Side-chain requirements for a minibinder against a hotdog domain

An exposed strand edge poses a particular chemical problem: its backbone offers hydrogen bonds to almost any partner strand, so selectivity must come from the side chains around it. The target here, a hotdog domain-containing protein from Steroidobacteraceae, presents such an edge beside a helix and several loops that mix nonpolar and acidic residues. Structures are modelled, and every effect on binding described here comes from calculation, not from the bench.

Target sequence: MSGSLEGVIRVRMSTADGHYAGGLVDGARIVQLFGDAVTELLIRHDGDEGLSRVMNAEFLAPVRSGDFLEIRAKVVAVGKSSRTIECTAHKIIELVDPNDSAANVLPEPLLVAKLTDVAVVPLDKQRNVK

Starting binder, 68 residues: RRRRARVRSVRFAEAESFRSDGIAFDPRRLASLLFALFARRGRIPPSVKVSIKIGGKKYPLDIEFDRS

Co-folded model of the target and the binder:
């Protein structure tokens, strides 16, 4: 089905990303990553980067420096110029101890955040429309 | 010169930021990151409406951009 198209990012949270005490990563950084995944998705779907107009985000668990996240975005509704996109962020790797290099691959990815994005692609920018 | 396009306002329902139990969120940082993304594209929306949910509670966030 054409609905299987996804935007995908796998990324390691750097020391710079975890600028709060305990290496905590700001939710704004996670939304930025969602924005990047949505951008890739809309390029693939419409040939245009799109423009986010409404975002609904939920933060479910902490993210820290050294975590690896996997971000996924998919189109769930298509209007004339609007696209409704659902996104997830999962932690797939974390450090055992913030002061040590040992790390675990999580046996089950942990959902740390999700987001719904309503984006606009103007009709004259839609290049891959069916 | 540098006053052409900018983040005009950031209105967040709670204080200027949120810090609780391992969740941190800075609405002004988000506004800056979104502005940078949109400015490169040459298309900046007048606003983005954001809702942030933490611990079952929703916090609205309105970000407005100024093109003048």
């Amino acid at each position: 089905m054409s609905g299987s198209l996804e935007g995908v990012i796998r990324v390691r949270m750097s020391t710079a990303d975890g600028h709060y005490a305990g290496g905590l990563v700001d939710g704004a950084r996670i939304v930025q990553l969602f924005g990047d995944a949505v951008t890739e998705l809309l390029i693939r779907h419409d040939g245009d980067e799109g423009l986010s107009r409404v975002m609904n985000a939920e933060f479910l668990a902490p993210v820290r420096s050294g975590d690896f996240l996997e971000i996924r975005a998919k189109v769930v509704a298509v209007g004339k110029s609007s696209r409704t996109i659902e996104c997830t962020a999962h932690k797939i790797i974390e450090l055992v101890d913030p002061n040590d290099s040992a790390a675990n691959v999580l046996p089950e990815p942990l959902l740390v955040a999700k987001l719904t994005d309503v984006a606009v692609v103007p009709l004259d920018k839609q290049r891959n429309v069916k | 010169r540098r006053r052409r396009a900018r983040v005009r306002s950031v209105r967040f329902a709670e204080a200027e930021s949120f810090r609780s139990d391992g969740i941190a969120f800075d609405p002004r940082r988000l506004a800056s990151l979104l502005f940078a993304l949109f400015a490169r594209r040459g298309r900046i929306p007048p606003s983005v409406k954001v809702s942030i949910k933490i611990g079952g509670k929703k916090y609205p966030l309105d970000i407005e951009f100024d093109r003048s």

In the starting model, binder residues 49 to 53 pair with the target strand from Arg53 to Phe59, binder Ala24 forms a backbone hydrogen bond with target Gly27, and a binder helix lies across the target's helix. Each candidate is made from the incumbent, the best design so far, and compared with it. Target residues are always identified as such; all others belong to the binder.

The first candidate combines Arg29 to Glu with Arg41 to Lys. Helical Arg29 rests against target His19, Asp26 and Ala28, while Arg41 forms a salt bridge with target Glu49 and hydrogen bonds to target Thr39 and the Gly50 backbone. The pair comes out ahead in the prediction and becomes the incumbent. Glu29 hydrogen bonds to target His19, despite the like charge of target Asp26 nearby. Lys41 gives up the salt bridge but bonds to target Thr39 and the backbones of both Glu49 and Gly50. Either new hydrogen bond could explain the gain.

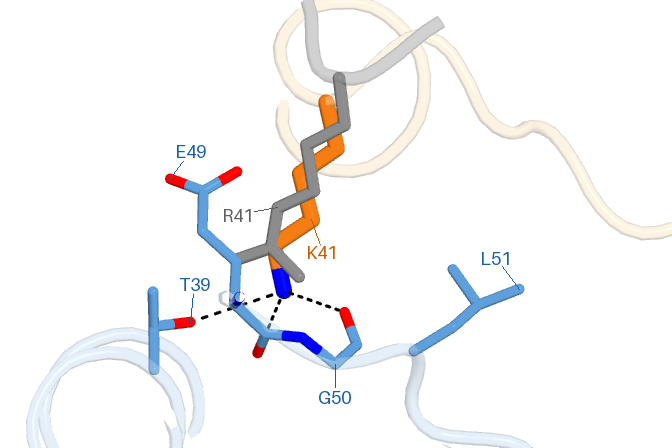
Arg41 to Lys beside target Thr39, Glu49 and Gly50, with the old side chain gray, the new one orange and target residues blue. These views use one predicted model apiece and draw its polar contacts as dashes; the description keeps to bonds found in a majority of the models.

Ala36 to Glu, Ala39 to Glu and Lys58 to Thr alter three residues with no lasting hold on the target. They are predicted to be tolerated, and the incumbent stays. Glu36 only grazes target Gln32 and the others remain out of contact, which probably explains the indifference.

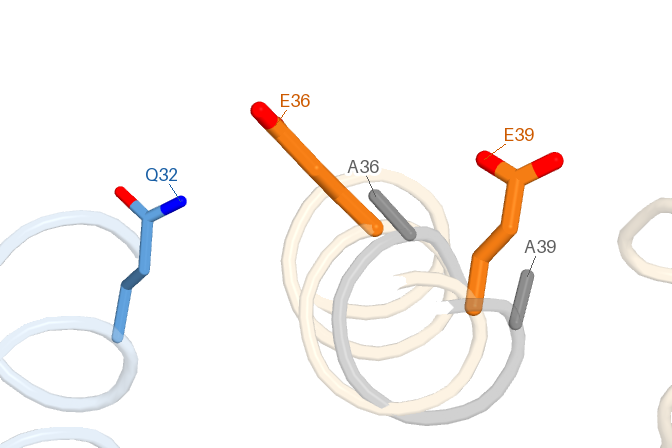
Ala36 to Glu and Ala39 to Glu, with target Gln32.

The next candidate carries Arg19 to Gln, Leu30 to Met and Lys41 to Leu. Arg19 brushes target Tyr20 and Leu24, Leu30 sits against target Ala28 and Val31, and Lys41 donates its three hydrogen bonds. This design falls far behind in the prediction. Gln19 and Met30 keep their predecessors' partners, but Leu41 can only lean on target Glu49. Leaving those oxygens without a donor is the likeliest cost, though it is not isolated.

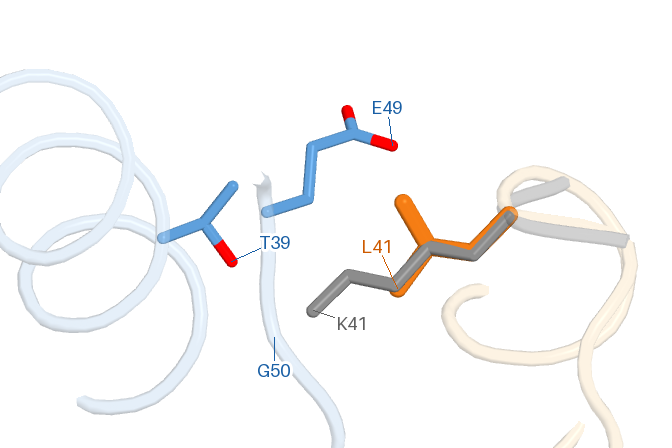
Lys41 to Leu, with target Thr39, Glu49 and Gly50.

Ser17 to Val, Arg28 to Gln and Leu37 to Phe replace residues that make no consistent contact. The prediction is essentially level, and none is kept. Phe37 reaches target Gly35 and Val17 skims target Tyr20, but these small additions apparently contribute little.

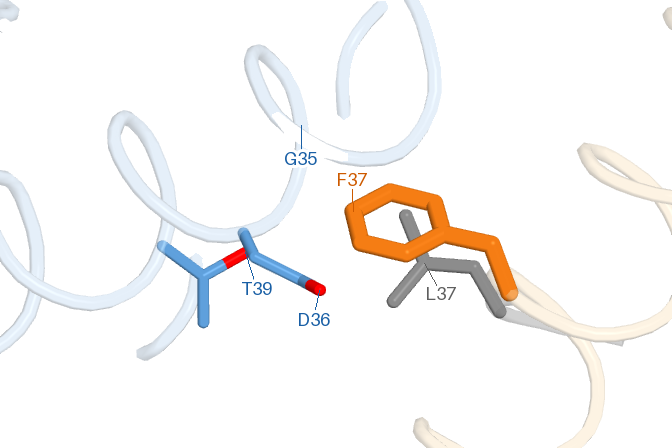
Leu37 to Phe near target Gly35, Asp36 and Thr39.

Arg19 to Met, Arg43 to Tyr and Pro46 to Gln follow. Loop residue Arg43 forms a salt bridge with target Asp48 and lies against target Leu51; Arg19 lightly meets target Tyr20 and Leu24, and Pro46 target Arg53. The candidate comes out behind in the prediction. Met19 makes fuller contact and Tyr43 retains target Leu51, but the salt bridge disappears, as do the contacts of positions 45 and 46 with target Arg53. The missing charge pair plausibly outweighs the added nonpolar contact.

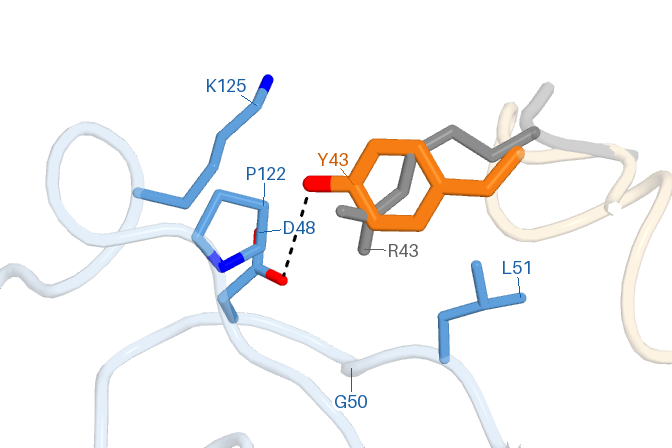
Arg43 to Tyr, with target Asp48, Gly50 and Leu51.

Asp21 to Phe and Leu34 to Ile change a residue at the fringe of target Pro62 and one resting on target Met55. Both are predicted to be tolerated, without displacing the incumbent. Phe21 finds no partner, and Ile34 preserves the methionine contact, suggesting that either aliphatic isomer serves.

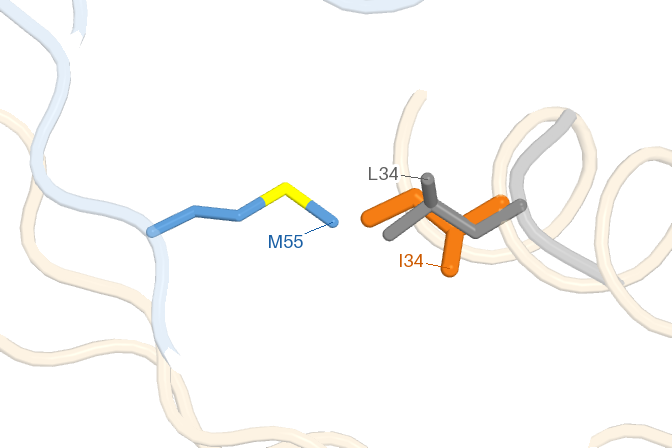
Leu34 to Ile against target Met55.

Phe25 to His, Leu30 to Trp and Val50 to Gln act on three nonpolar residues, which respectively meet target Gly27 and Phe59, Ala28 and Val31, and Met55. The combination is predicted to be severely damaging. No reliable bound arrangement emerges, so new contacts cannot be described. Placing two polar groups and a bulky ring in a nonpolar patch may be responsible, but the blame cannot be divided.

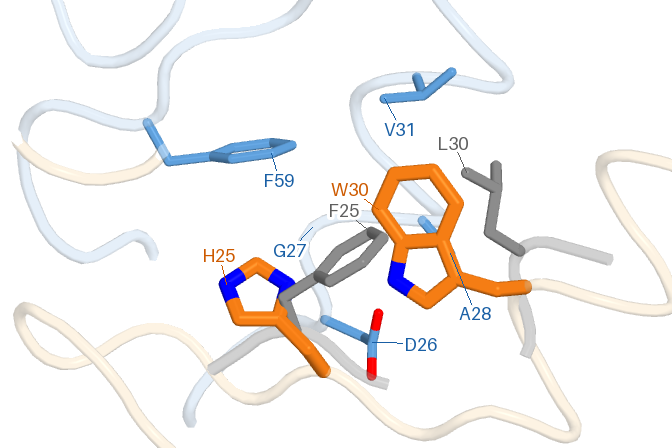
Leu30 to Trp and Phe25 to His, with target Gly27, Ala28, Val31 and Phe59.

Another candidate joins Ala24 to Thr, Glu29 to Tyr and Ile52 to Trp. Ala24 touches target Tyr20, Glu29 bonds to target His19, and Ile52 adjoins target Phe59. The prediction puts it far behind. Thr24 keeps the alanine's contacts, Trp52 additionally reaches target Ala57, and Tyr29 lies against target His19 without hydrogen bonding. The lost bond or crowding by the new rings could account for the decline.

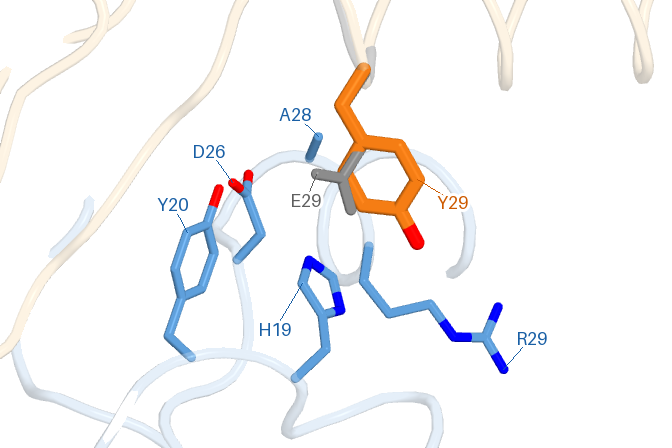
Glu29 to Tyr near target His19, Asp26 and Ala28.

Asp21 to Asn, Pro45 to Thr and Ser51 to Ala involve a marginal contact with target Pro62, a proline against target Leu51 and Arg53, and a strand residue beside target Asn56. Together they are predicted to be damaging. Ala51 maintains the backbone pairing but loses target Asn56, Thr45 loses target Arg53, and Asn21 touches nothing. Lys41 also releases its bond to target Thr39 and Phe38 shifts from target Leu51 to Ser52, so removing the proline may unsettle the neighbouring helix end.

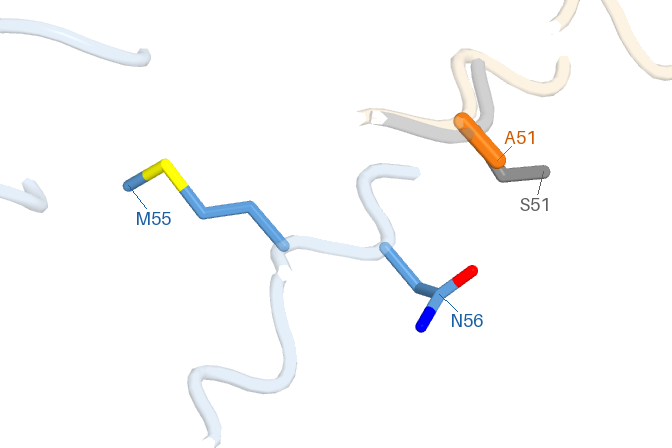
Ser51 to Ala beside target Met55 and Asn56.

Ala24 to Arg, Lys41 to Tyr and Lys53 to Arg are tried together. Ala24 borders target Tyr20, Lys41 bonds to target Thr39, Glu49 and Gly50, and Lys53 flanks target Glu58. This candidate trails by a wide margin in the prediction. Arg24 adds target Leu24 and Arg53 behaves like the lysine, whereas Tyr41 touches target Thr39 and Glu49 with no hydrogen bonds. As with leucine, the loss of these bonds is the leading suspect.

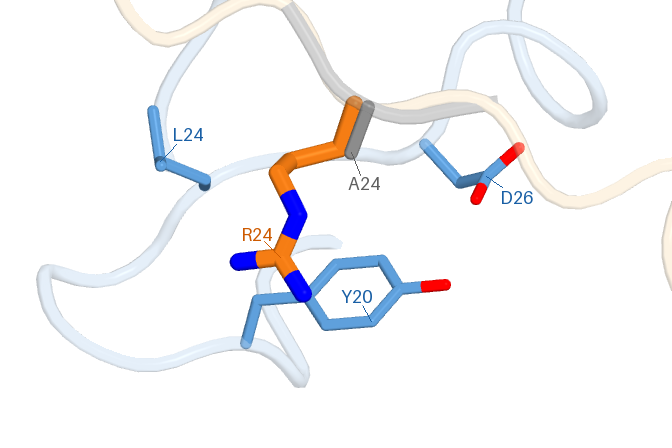
Ala24 to Arg, with target Tyr20, Leu24 and Asp26.

Arg43 to Pro and Ile54 to Val alter the partner of target Asp48 and Leu51 and a neighbour of target Phe59. The predicted damage is large. Val54 still meets the phenylalanine, but Pro43 has no salt bridge and scarcely reaches target Leu51. Tyrosine preserved that leucine contact in a candidate that suffered less, which suggests that both the charge and the reach of arginine matter, although proline may also distort the loop.

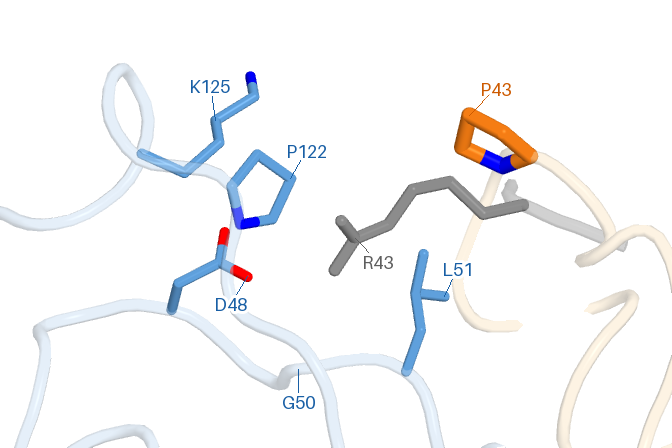
Arg43 to Pro, with target Asp48, Gly50 and Leu51.

Ala24 to Val, Gly42 to Arg and Val48 to Ile come next. Ala24 contacts target Tyr20, Gly42 has no partner, and Val48 just brushes target Ser52 and Arg53. The set is predicted to be advantageous, and all three pass into the new incumbent. Val24 spans target Tyr20, Leu24 and Asp26, while Ile48 settles against target Ser52, Arg53 and Met55; Arg42 stays clear of the target. Slightly larger, strand-favouring side chains probably fill spare room, enough to offset losing the Arg40 salt bridge to target Glu49 and the Pro45 contact with target Arg53.

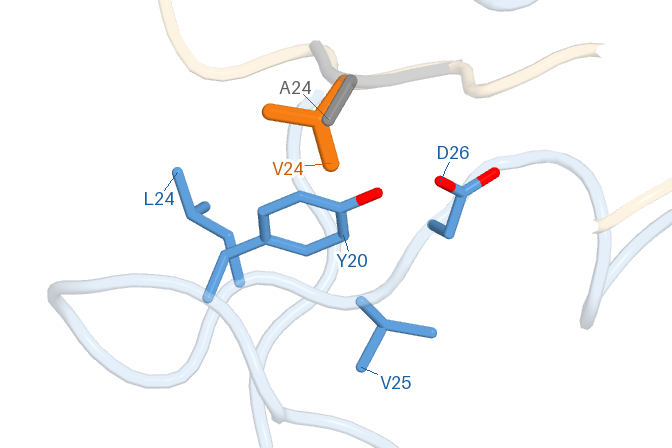
Ala24 to Val among target Tyr20, Leu24 and Asp26.

Ser17 to Val and Ala36 to Glu now recur together, at positions still out of contact. The prediction hardly moves, and neither is adopted. Val17 again skims target Tyr20 and Glu36 has no partner, consistent with both being peripheral.

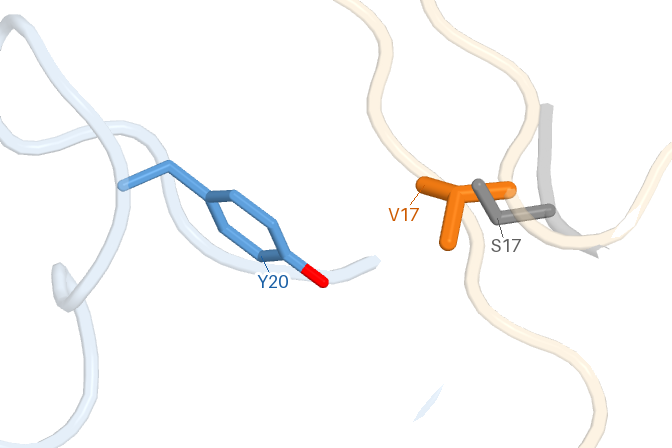
Ser17 to Val near target Tyr20.

Leu30 to Thr and Phe38 to Leu shrink two helix residues, one against target Ala28 and Val31, the other against target Leu51. The result is far behind in the prediction. Thr30 no longer reaches target Val31, Leu38 loses contact altogether, and Lys41 parts from target Thr39. The helix seems to lose support at both ends, though the two substitutions cannot be separated.

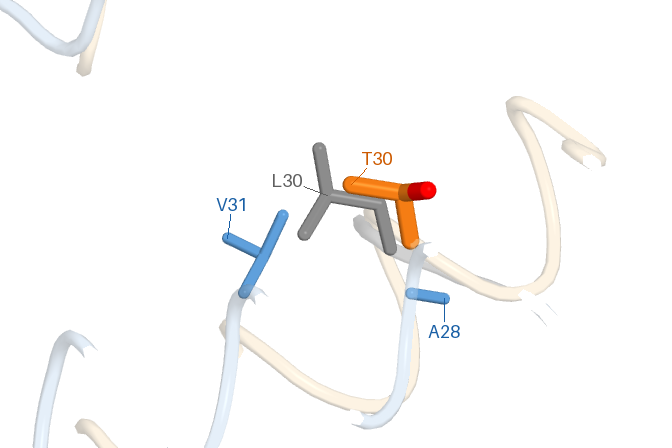
Leu30 to Thr, with target Ala28 and Val31.

Glu16 to Arg and Ala36 to Glu change the charge at two positions that do not engage the target. They are predicted to be neutral, so the incumbent stands. Arg16 remains free and Glu36 grazes target Gln32. Small gains nearby, including a hydrogen bond from the Leu33 backbone to target Gln32, bring no evident benefit.

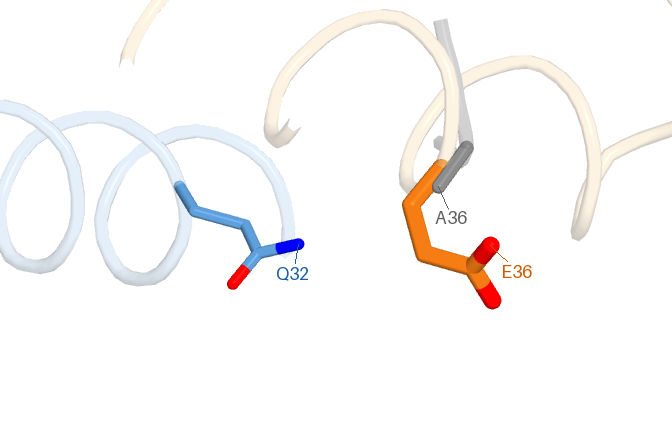
Ala36 to Glu near target Gln32.

Leu37 to Phe, Ile52 to Val and Asp62 to Glu modify a residue now touching target Gly35, another touching target Phe59, and one away from the interface. The candidate draws level in the prediction and is set aside. Phe37 and Val52 keep the same partners, so modest size changes seem acceptable at both.

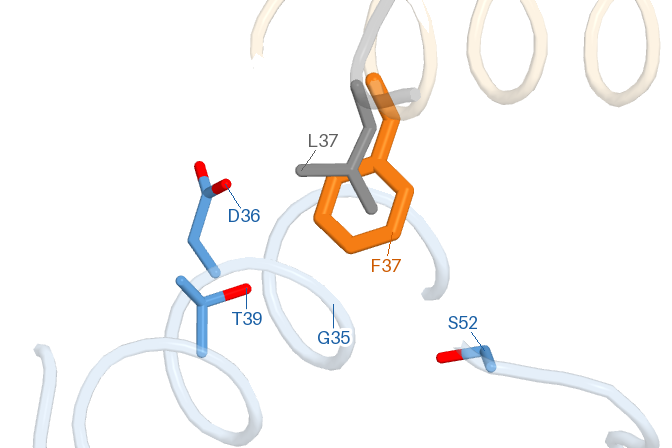
Leu37 to Phe, with target Gly35, Asp36 and Thr39.

Val24 to Pro, Ile48 to Val and Ile52 to Val are then combined. Val24 covers target Tyr20, Leu24 and Asp26, Ile48 covers target Ser52, Arg53 and Met55, and Ile52 meets target Phe59. This design comes out behind in the prediction. Pro24 keeps the backbone bond to target Gly27 but loses target Asp26, and Val48 retains only target Met55. Since Val52 keeps its contact and was tolerated before, the cost probably lies at 24, 48 or both.

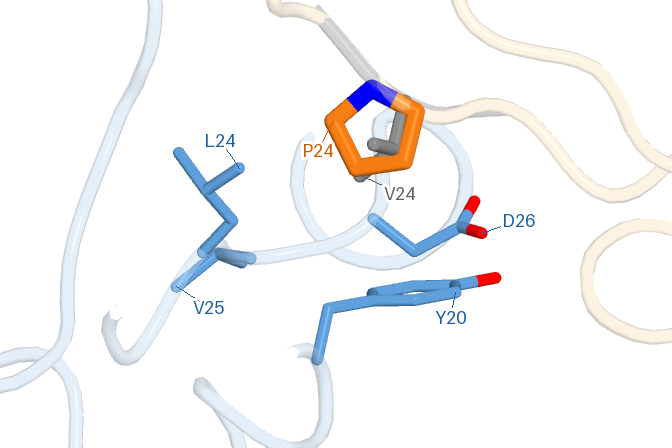
Val24 to Pro, with target Tyr20, Leu24 and Asp26.

Ile23 to Leu, Leu33 to Glu and Leu37 to Asn affect residues lying respectively against target Phe59 to Ala61, Ala28 and Gln32, and Gly35. They are predicted to be tolerated but are not retained. Leu23 slides toward target Ala61 and Pro62, Glu33 keeps both partners, and Asn37 makes only glancing contacts. Acceptance of polar groups suggests that this flank of the helix is partly exposed to water.

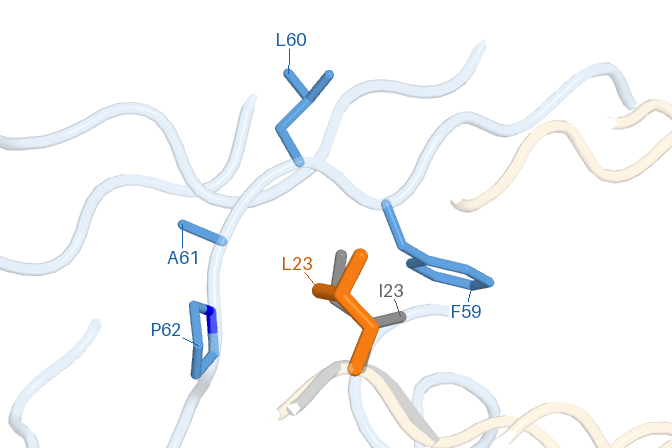
Ile23 to Leu along target Phe59, Leu60, Ala61 and Pro62.

Phe25 to Trp and Leu33 to Ala enlarge the ring beside target Gly27 and Phe59 and trim the residue beside target Ala28 and Gln32. The prediction is about unchanged, leaving the incumbent in place. Trp25 holds target Phe59 but not Gly27, and Ala33 keeps both partners while its backbone bonds to target Gln32. Position 25 apparently accommodates a larger aromatic group, and position 33 needs little bulk.

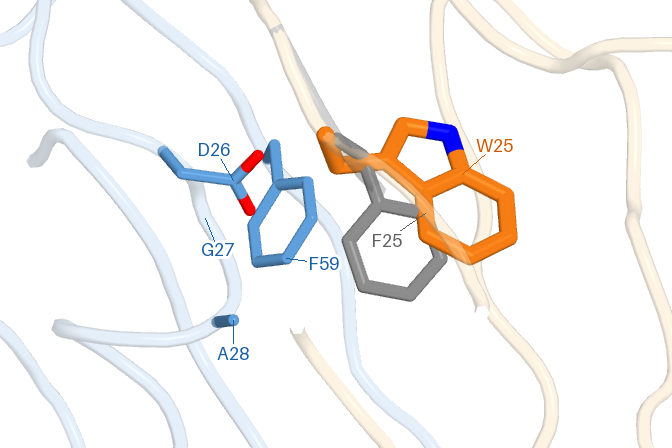
Phe25 to Trp, with target Gly27 and Phe59.

The best design overall therefore carries Ala24 to Val, Arg29 to Glu, Arg41 to Lys, Gly42 to Arg and Val48 to Ile. It comes out far ahead of the start in the prediction, with a confidently modelled interface.

Final binder: RRRRARVRSVRFAEAESFRSDGIVFDPRELASLLFALFARKRRIPPSIKVSIKIGGKKYPLDIEFDRS

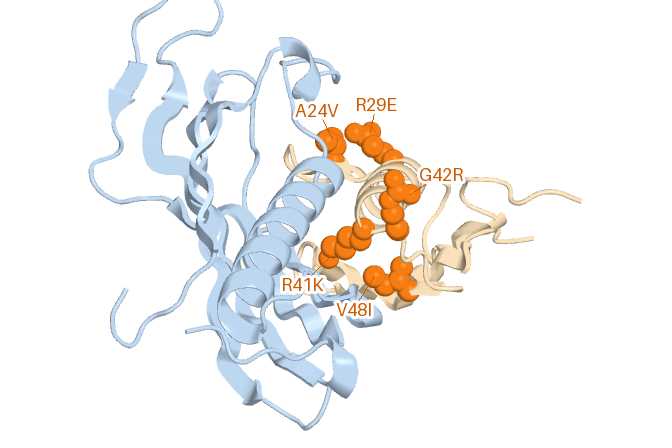
The final complex, with the target pale blue, the binder pale orange and side chains that differ from the start as orange spheres.

The predictions favor a binder that pairs its backbone with the target's strand edge and Gly27, and surrounds those bonds with well-fitted nonpolar groups. These include Val24 by target Tyr20 and Leu24, an aromatic residue at 25 and aliphatic residues at 52 and 54 around target Phe59, and Ile48, Val50 and Leu or Ile at 34 around target Met55. On the helix, they favor Leu30 against target Ala28 and Val31, and Phe38 against target Leu51.

The favored polar anchors are Lys41, donating to target Thr39 and the Glu49 and Gly50 backbone; Arg43, pairing with target Asp48; and Glu29, bonding to target His19. Positions 16, 17, 33, 36, 37 and 39 appear permissive. Because substitutions always came in groups, individual assignments remain inferences, but the predictions weigh against uncharged replacements at 41 or 43, shrinking 30 and 38 together, and putting polar or oversized groups into the nonpolar centre.